# Editing a minibinder against a bacterial IPT/TIG domain-containing protein

The target was a bacterial IPT/TIG domain-containing protein.

Target sequence: MRKLAATIVIMLIASCGGSGLDPYPNDVPTHSPPLITRIDPESASPGDTVTIYGLGYSIIPAYNLVTFGSVSAVADSYDFLDPGSDGEFEILTVVIPDDVEAGINPVMVTVHRITSNDDVSIDIIP

Starting binder sequence: SREELEALFDREVDAVANGDEEEAMRIDRESFEEYLKAREDPESFAVFRELAKKALKEIREKLAQ

Predicted structure:
């Protein structure tokens, strides 16, 4: 097994993974929470409610700030996915703000000043 | 530890139920920081999720009054 001599090169785990890998490689994506894995529906209009799937949200809905491009709204609800998998353990619902620009908008969640990945988007239909 | 995390969530539930918004925000930030630590270990993450589900249920029950 790896000892002090191997520490310099970053520890590997028993399955050929290295030290520093997320302890949940199969259940949680590599991004640190808060995390968005998907949004449903993938296209919607201002005023519609969408569901954001992921991990690391606050159980208090108003503490989850959702940003569509450059426009923000607080979540309306929080719940658990039970059982969850693949980094999808939690959901938020939120109403798309009226002034979101049409087209592809990245979606982010901010919790206590820590902002999620930005590689999940929604297509806003005017 | 589990016991410390239970106590933290109990305080969060009480702050939310009492309408103490500043205290609730402060405690939720503490529980979020515990979450960031717990996600690095599967066993700790499972315990965190269990206790967070309990806290959410208690908040919902108290606010439904």
């Amino acid at each position: 097994m790896r000892k002090l001599a191997a520490t310099i090169v970053i520890m590997l785990i028993a399955s050929c993974g290295g030290s520093g890998l997320d302890p949940y490689p199969n259940d949680v994506p590599t991004h640190s929470p808060p995390l968005i894995t998907r949004i449903d529906p993938e296209s919607a209009s201002p005023g519609d409610t969408v569901t954001i799937y992921g991990l690391g949200y606050s159980i208090i809905p108003a503490y989850n700030l959702v940003t569509f491009g450059s426009v923000s709204a607080v979540a309306d609800s929080y719940d658990f996915l039970d059982p969850g998998s693949d980094g999808e353990f939690e959901i938020l619902t939120v109403v798309i703000p009226d002034d979101v620009e049409a087209g592809i908008n990245p979606v982010m969640v901010t919790v206590h000043r820590i902002t999620s990945n930005d590689d999940v988007s929604i297509d806003i239909i005017p | 530890s589990r016991e410390e995390l239970e106590a933290l969530f109990d305080r969060e539930v009480d702050a939310v139920a009492n309408g103490d918004e500043e205290e609730a925000m402060r405690i939720d930030r503490e529980s979020f920081e515990e979450y960031l630590k717990a996600r690095e270990d599967p066993e700790s993450f499972a315990v965190f999720r269990e206790l967070a589900k309990k806290a959410l249920k208690e908040i919902r029950e108290k606010l439904a009054q």

Nothing was measured in the laboratory: every structure and every effect on binding described here was predicted by a model.

## Along the binder's second and third helices

Introducing S44K and I59Q into the starting binder gave a large decline in predicted binding. Both positions lay in the third helix, where binder S44 had only grazed target Y24 and binder I59 had grazed the target's own I59. The variant could not be placed reliably on the target. Such light contacts did not explain so large a loss, and the starting design remained the best design so far.

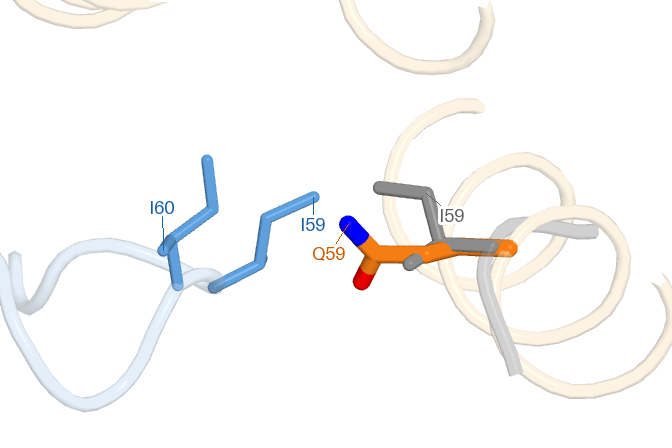
Binder edit I59Q, laid onto the earlier pose near target I59 and I60, with the old side chain gray, the new one orange and target residues blue. The close-ups each come from a single predicted structure, whose polar contacts are dashed; a bond that most other predictions lack is treated as absent in the text.

When the binder was edited by Y35L and S44F, it was predicted to bind less strongly. In the second helix, Y35 had rested against target P33, L55 and G56 and hydrogen-bonded to the G56 backbone. Leucine, shorter and without a hydroxyl, kept only the packing against G56, while binder F44 found no lasting partner. The binder also moved, gaining some contacts but losing others to target Y63, F80 and F89. Tyrosine's combination of ring and hydroxyl probably suited this loop better, and neither edit was kept.

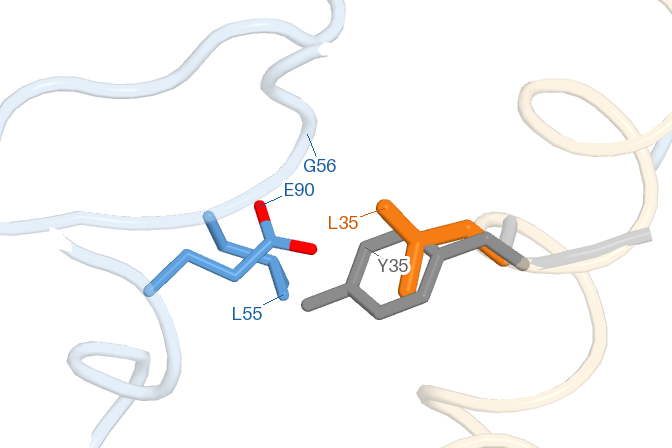
Binder edit Y35L near target L55, G56 and E90, with the old binder laid onto the new pose.

Predicted binding strength for the D41Q and A46V variant was higher than for the best design so far. Binder position 41, in the loop before the third helix, made no lasting target contact as either residue. In that helix, A46 had brushed target Y24, and V46 brushed P25 instead. Farther away, binder E12 came to lie against target I60. These small changes offered no clear explanation for the gain. Both edits were carried forward.

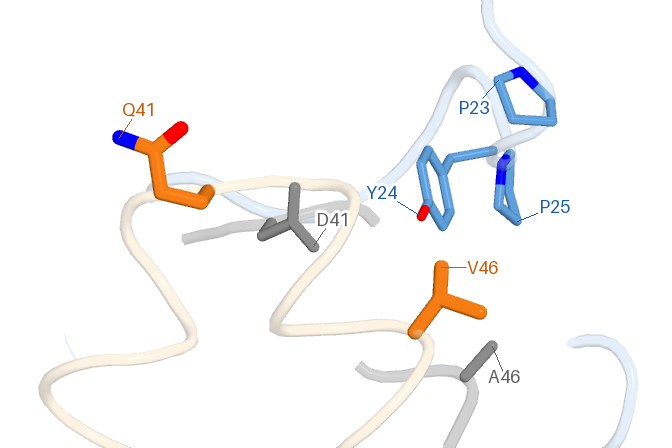
Binder edits A46V and D41Q, shown with target P23, Y24 and P25.

Introducing F45I and A55R brought a steep fall in predicted binding. Within the third helix, binder F45 had lain against target F89, whereas binder A55 had scarcely reached target I59. No dependable model of the complex emerged. A branched isoleucine may have been a poor substitute for a flat ring beside another aromatic residue, although the bulky, charged arginine could also have been responsible. The edits were discarded.

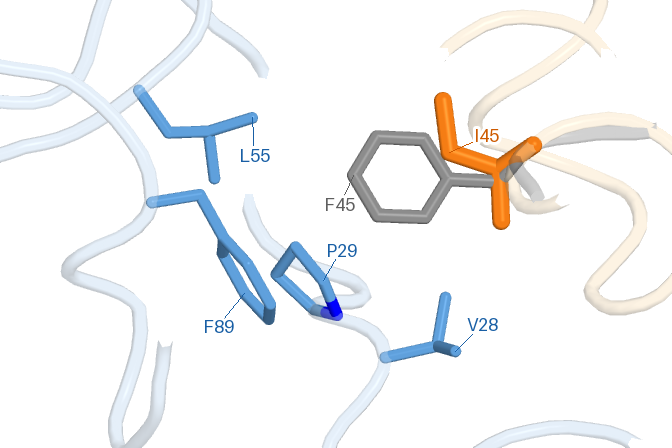
Binder edit F45I, laid onto the earlier pose near target V28, P29, L55 and F89.

## Around the polar contacts of binder D28 and R49

Edited by D28L and R49A, the binder was expected to bind far less strongly. D28, in the second helix, had hydrogen-bonded to target S58 and H112 while nestling against I60, Y63 and H112. R49, in the third helix, had lain against target F89 and hydrogen-bonded to the backbone of L81 and F89. Neither leucine nor alanine has a side chain that can form hydrogen bonds, which plausibly explained why the variant had no reliable position on the target. It was set aside without revealing which loss mattered more.

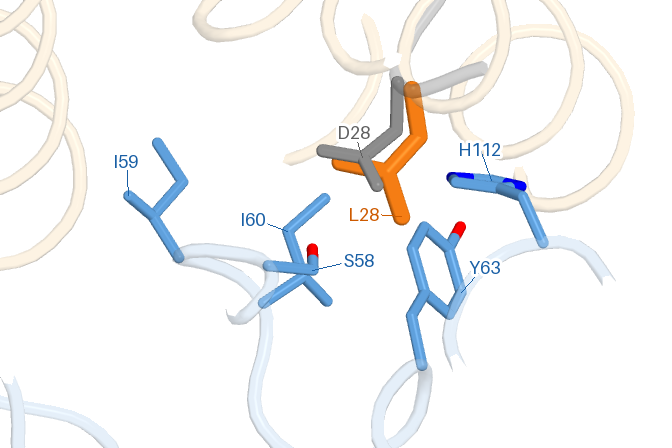
Binder edit D28L, laid onto the earlier pose among target S58, I60, Y63 and H112.

Binding for the A52L and I59V variant was computed to be much weaker than for the best design so far. Binder A52, in the third helix, had sat against target F80, but the larger leucine met target I59 instead. Binder V59 touched that same target residue only lightly, as isoleucine had. The binder settled differently, losing the backbone hydrogen bond of its D28 to target H112 and the contacts of its Y35 and L36 with target P33. Extra bulk at position 52 may have displaced it, and the variant was dropped.

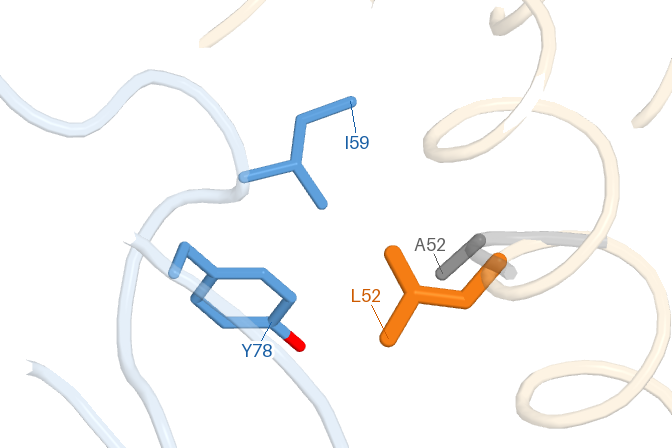
Binder edit A52L near target I59 and Y78, with the old binder laid onto the new pose.

Introducing D28N and A52R led to a large predicted decline in binding. Binder N28 preserved the side-chain hydrogen bonds to target S58 and H112 but no longer lay against I60 or Y63. Binder R52 kept the contact with target F80, reached I59, hydrogen-bonded to Y78 and the Y57 backbone, and formed a salt bridge with E90. However, the binder shifted, and its M25, D28 and R29 lost their backbone hydrogen bonds to target Y63 and H112. New contacts on one helix apparently could not make up for loosening the other, so neither edit was retained.

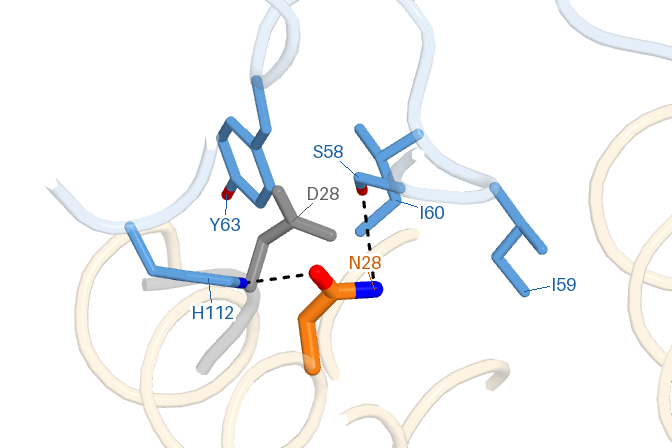
Binder edit D28N beside target S58, I60, Y63 and H112.

With the edits E43K and R49L, the binder was predicted to hold the target much less strongly. Binder E43, near the start of the third helix, had made no persistent target contact. Leucine at 49 offered a hydrophobic surface but could not reproduce arginine's hydrogen bonds to the backbone of target L81 and F89. The model found no trustworthy binding arrangement. Losing arginine was the more evident explanation, though the charge reversal at 43 could not be excluded, and the variant was rejected.

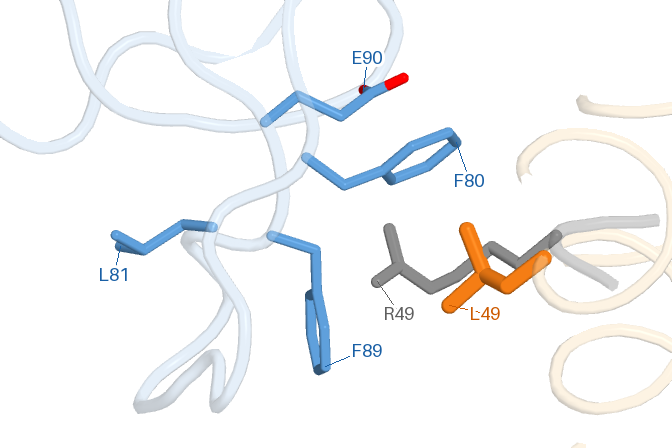
Binder edit R49L, shown with target F80, L81, F89 and E90.

Predicted binding for the E43Q and R49K variant was also far below that of the best design so far. Binder Q43 stayed clear of the target. K49 kept the positive charge, yet it merely brushed target F80 and lost arginine's contacts with L81 and F89. As the binder moved, its Y35 regained a hydrogen bond to the target G56 backbone, while its D28 lost the backbone bond to target H112. Charge alone seemed insufficient at 49, probably because arginine's broad guanidinium group can donate hydrogen bonds while lying against a ring. These edits were not kept.

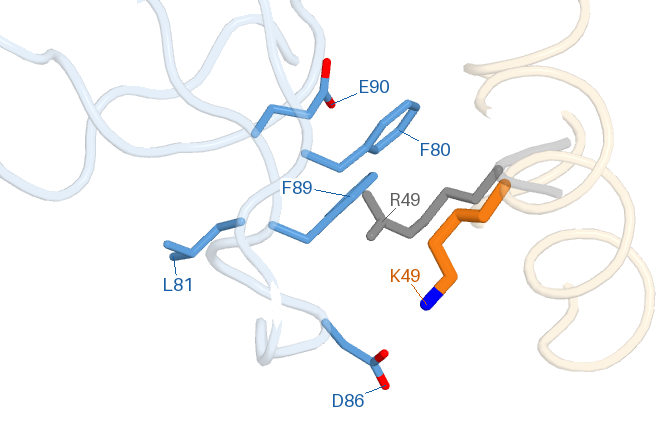
Binder edit R49K near target F80, L81, F89 and E90.

## The aromatic contacts and their surroundings

Introducing E12L and F32M produced a decline in predicted binding. In the first helix, binder position 12 exchanged a contact with target I60 for one with I59. In the second, F32 had fitted against target V111, H112 and I114, whereas the flexible methionine lay against H31, Y57, S58 and V111. The binder changed position, losing backbone hydrogen bonds to target Y63 and H112 and the contact between its Y35 and target P33. The rigid ring may have helped seat the second helix. The best design so far was unchanged.

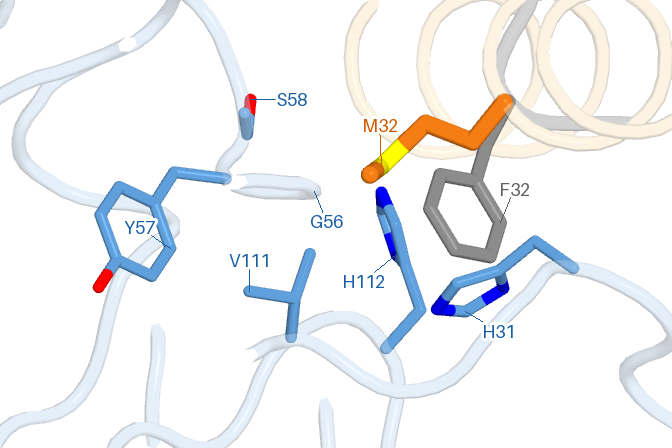
Binder edit F32M near target H31, Y57, S58, V111 and H112, with the old binder laid onto the new pose.

Once edited by F45Y and K53V, the binder was modelled as binding much less strongly. Binder Y45 hardly reached target F89, against which phenylalanine had rested. Farther along the third helix, V53 still met target F80 but could not form lysine's salt bridge with D82. The binder slipped, so that its E12 and D28 left target I60 and its R49 no longer lay against target F89. Either a poorly accommodated hydroxyl or the missing charge pair could have contributed, and both edits were abandoned.

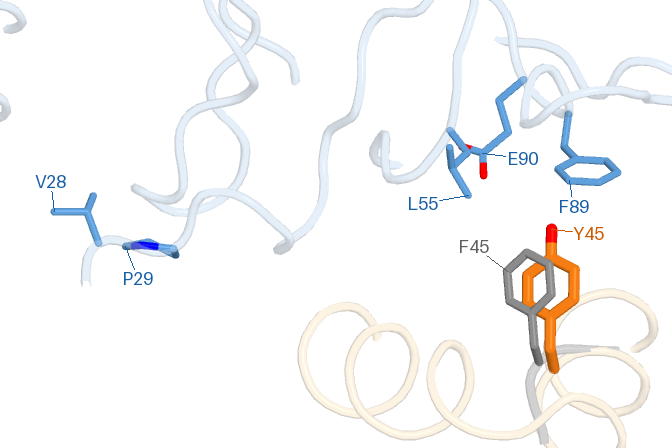
Binder edit F45Y beside target V28, P29, L55 and F89.

Binding strength for the E40G and V46F variant was predicted to exceed that of the best design so far. Binder E40, in the loop between the second and third helices, had lacked a stable partner, while glycine lightly touched target P29 and T30. Where binder V46 had only skimmed target P25, phenylalanine spread across Y24, P25, V28 and F89. Binder Y35 also recovered its hydrogen bond to the target G56 backbone. The large ring probably filled out this hydrophobic patch, although glycine may have helped by freeing the loop. Both edits were carried forward.

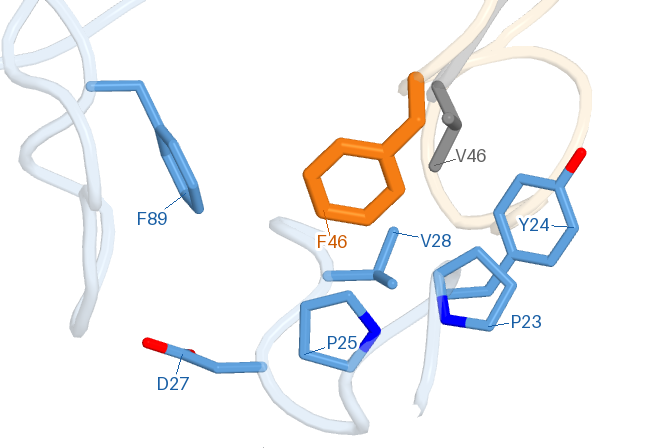
Binder edit V46F among target Y24, P25, V28 and F89.

Introducing E21L and D28N caused a sharp drop in predicted binding. Both lay in the second helix, where binder E21 had only skirted target Y63 and D28 had hydrogen-bonded to target S58 and H112. This time no convincing complex was obtained. Asparagine resembles aspartate in shape but lacks its charge and replaces an acceptor oxygen with a donor group. A second loss involving D28N, with a different accompanying edit, suggested that the carboxylate mattered. The variant was discarded.

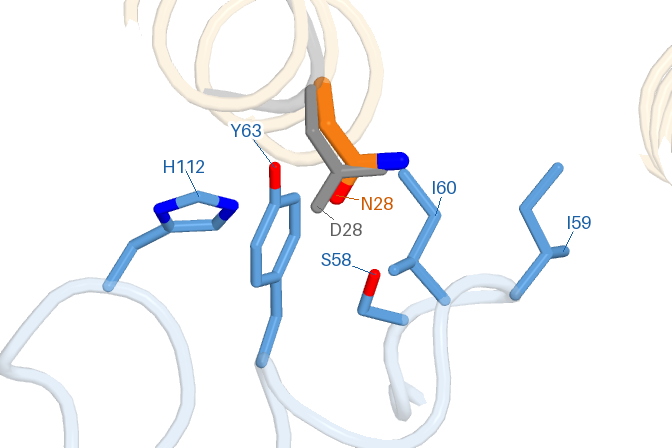
Binder edit D28N, laid onto the earlier pose near target S58, I60, Y63 and H112.

## The start of the binder's third helix

When edited by E43P and F45Y, the binder was expected to bind far more weakly. In the best design so far, binder E43 now rested against target Y24, and F45 against V28 and F89. The variant's placement was too uncertain to assign new contacts. Proline may have altered the helix's first turn, while tyrosine again brought a polar hydroxyl to a hydrophobic site. Neither edit was retained.

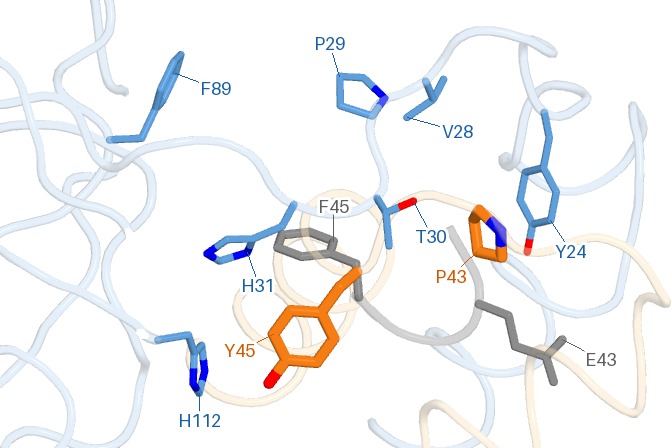
Binder edits F45Y and E43P near target Y24, V28, P29 and F89.

Computed binding for the P42I and F45V variant fell well short of the best design so far. Binder P42 had touched target V28, and F45 had spanned V28 and F89. The variant could not be positioned with any certainty. Both replacements were hydrophobic, but isoleucine lacked proline's backbone constraint and valine lacked phenylalanine's reach, so shape probably mattered as well as oiliness. The variant was dropped.

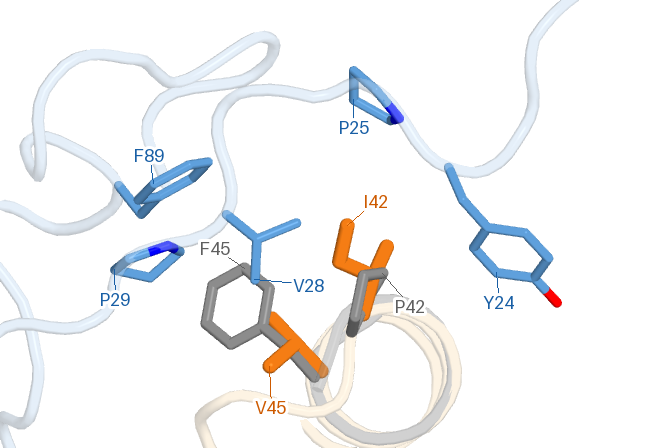
Binder edits F45V and P42I, laid onto the earlier pose near target Y24, V28, P29 and F89.

## The target's H112, D82 and I59 loops

Introducing F32L and K53E resulted in a large loss of predicted binding. Leucine removed the binder ring that had fitted against target V111, H112 and I114. Glutamate put a negative charge where binder K53 had lain along target F80 and paired with the negatively charged D82. No reliable binding mode was found. Poorer packing and charge repulsion were both plausible causes, and the edits were not carried forward.

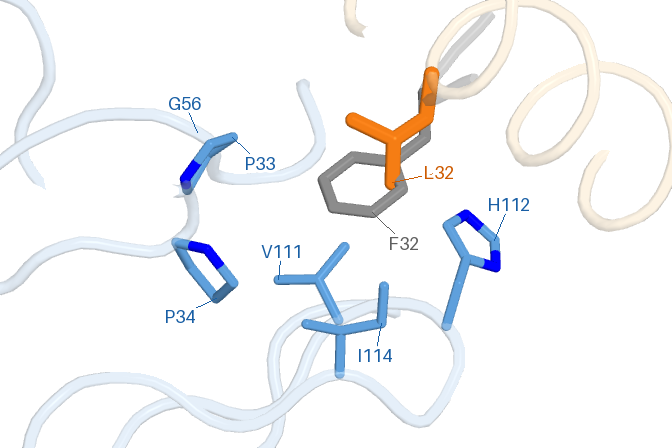
Binder edit F32L, laid onto the earlier pose near target P33, V111, H112 and I114.

Edited by D28S and R49Q, the binder was predicted to bind much less strongly. Binder D28 had linked target S58 and H112, while R49 had rested on target F89 and bonded to the L81 backbone. Serine and glutamine can form hydrogen bonds, but both are uncharged and shorter than the residues they replaced. The complex could not be modelled dependably, suggesting that polarity alone was not enough at one or both sites. This variant was also set aside.

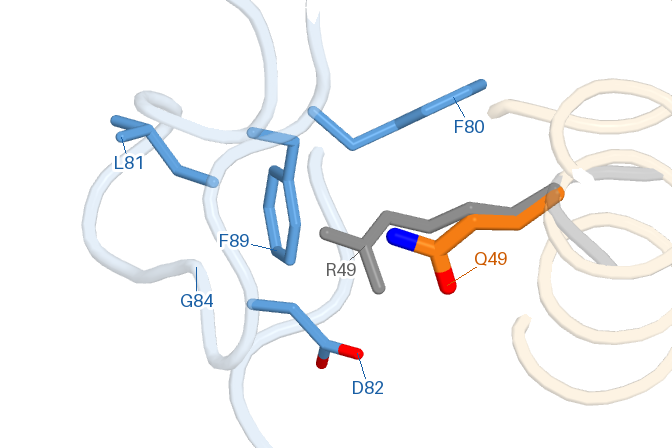
Binder edit R49Q, laid onto the earlier pose near target F80, L81, D82 and F89.

Predicted binding strength for the E12L and S31A variant was higher than for the best design so far. Binder L12 lay against target I59, where glutamate had contacted I60, giving a hydrophobic target residue a hydrophobic partner. Binder position 31 made no lasting target contact before or after, though alanine may have stabilized the second helix. Its neighbor F32 gained a contact with target P34. Because E12L had earlier accompanied F32M in a weaker variant, the gain could not be credited to leucine alone. Both edits were kept.

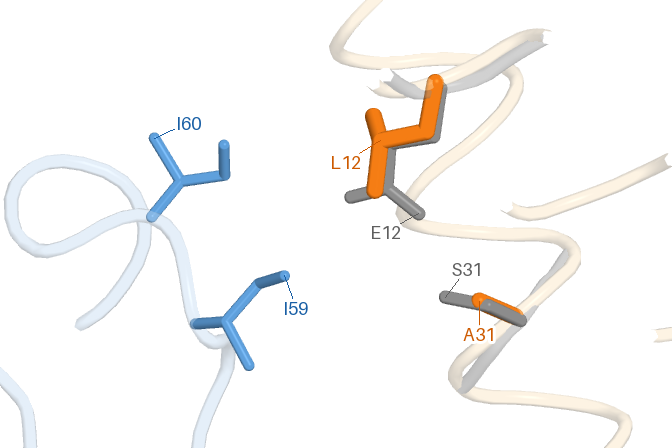
Binder edits E12L and S31A, shown with target I59 and I60.

## What the target wants from a binder

That last variant was the best overall, carrying E12L, S31A, E40G, D41Q and V46F, the last by way of A46V. Its interface was modelled with confidence, and it was predicted to bind much more strongly than the starting design.

Final binder sequence: SREELEALFDRLVDAVANGDEEEAMRIDREAFEEYLKARGQPESFFVFRELAKKALKEIREKLAQ

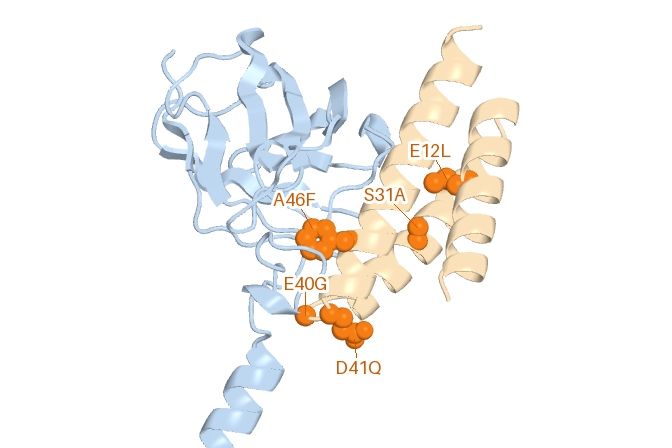
The whole final complex, with the target pale blue, the binder pale orange and side chains that differ from the start as orange spheres.

Since edits always came in pairs, each preference was an inference. On the binder's second helix, the predictions favored aspartate at 28 to hydrogen-bond with target S58 and H112, phenylalanine at 32 against P34, V111, H112 and I114, and tyrosine at 35 across P33, L55 and G56. Binder M25 and R29 also held target Y63 and H112, but were never varied.

On the third helix, the predictions favored phenylalanines at 45 and 46 around target F89, a small alanine at 52 against F80, and arginine at 49 and lysine at 53 to lie along F80 and pair with D82. Binder L56 against target I59, Y78 and F80, and the salt bridge from binder R60 to target D79, extended this surface, though neither was tested.

Predicted gains came from pairs of edits at the margins, some of which added hydrophobic contact, as at binder positions 12 and 46. The predictions argued against enlarging binder A52, removing the positive charge of K53, or replacing D28, F32, F45 or R49, even with close chemical relatives.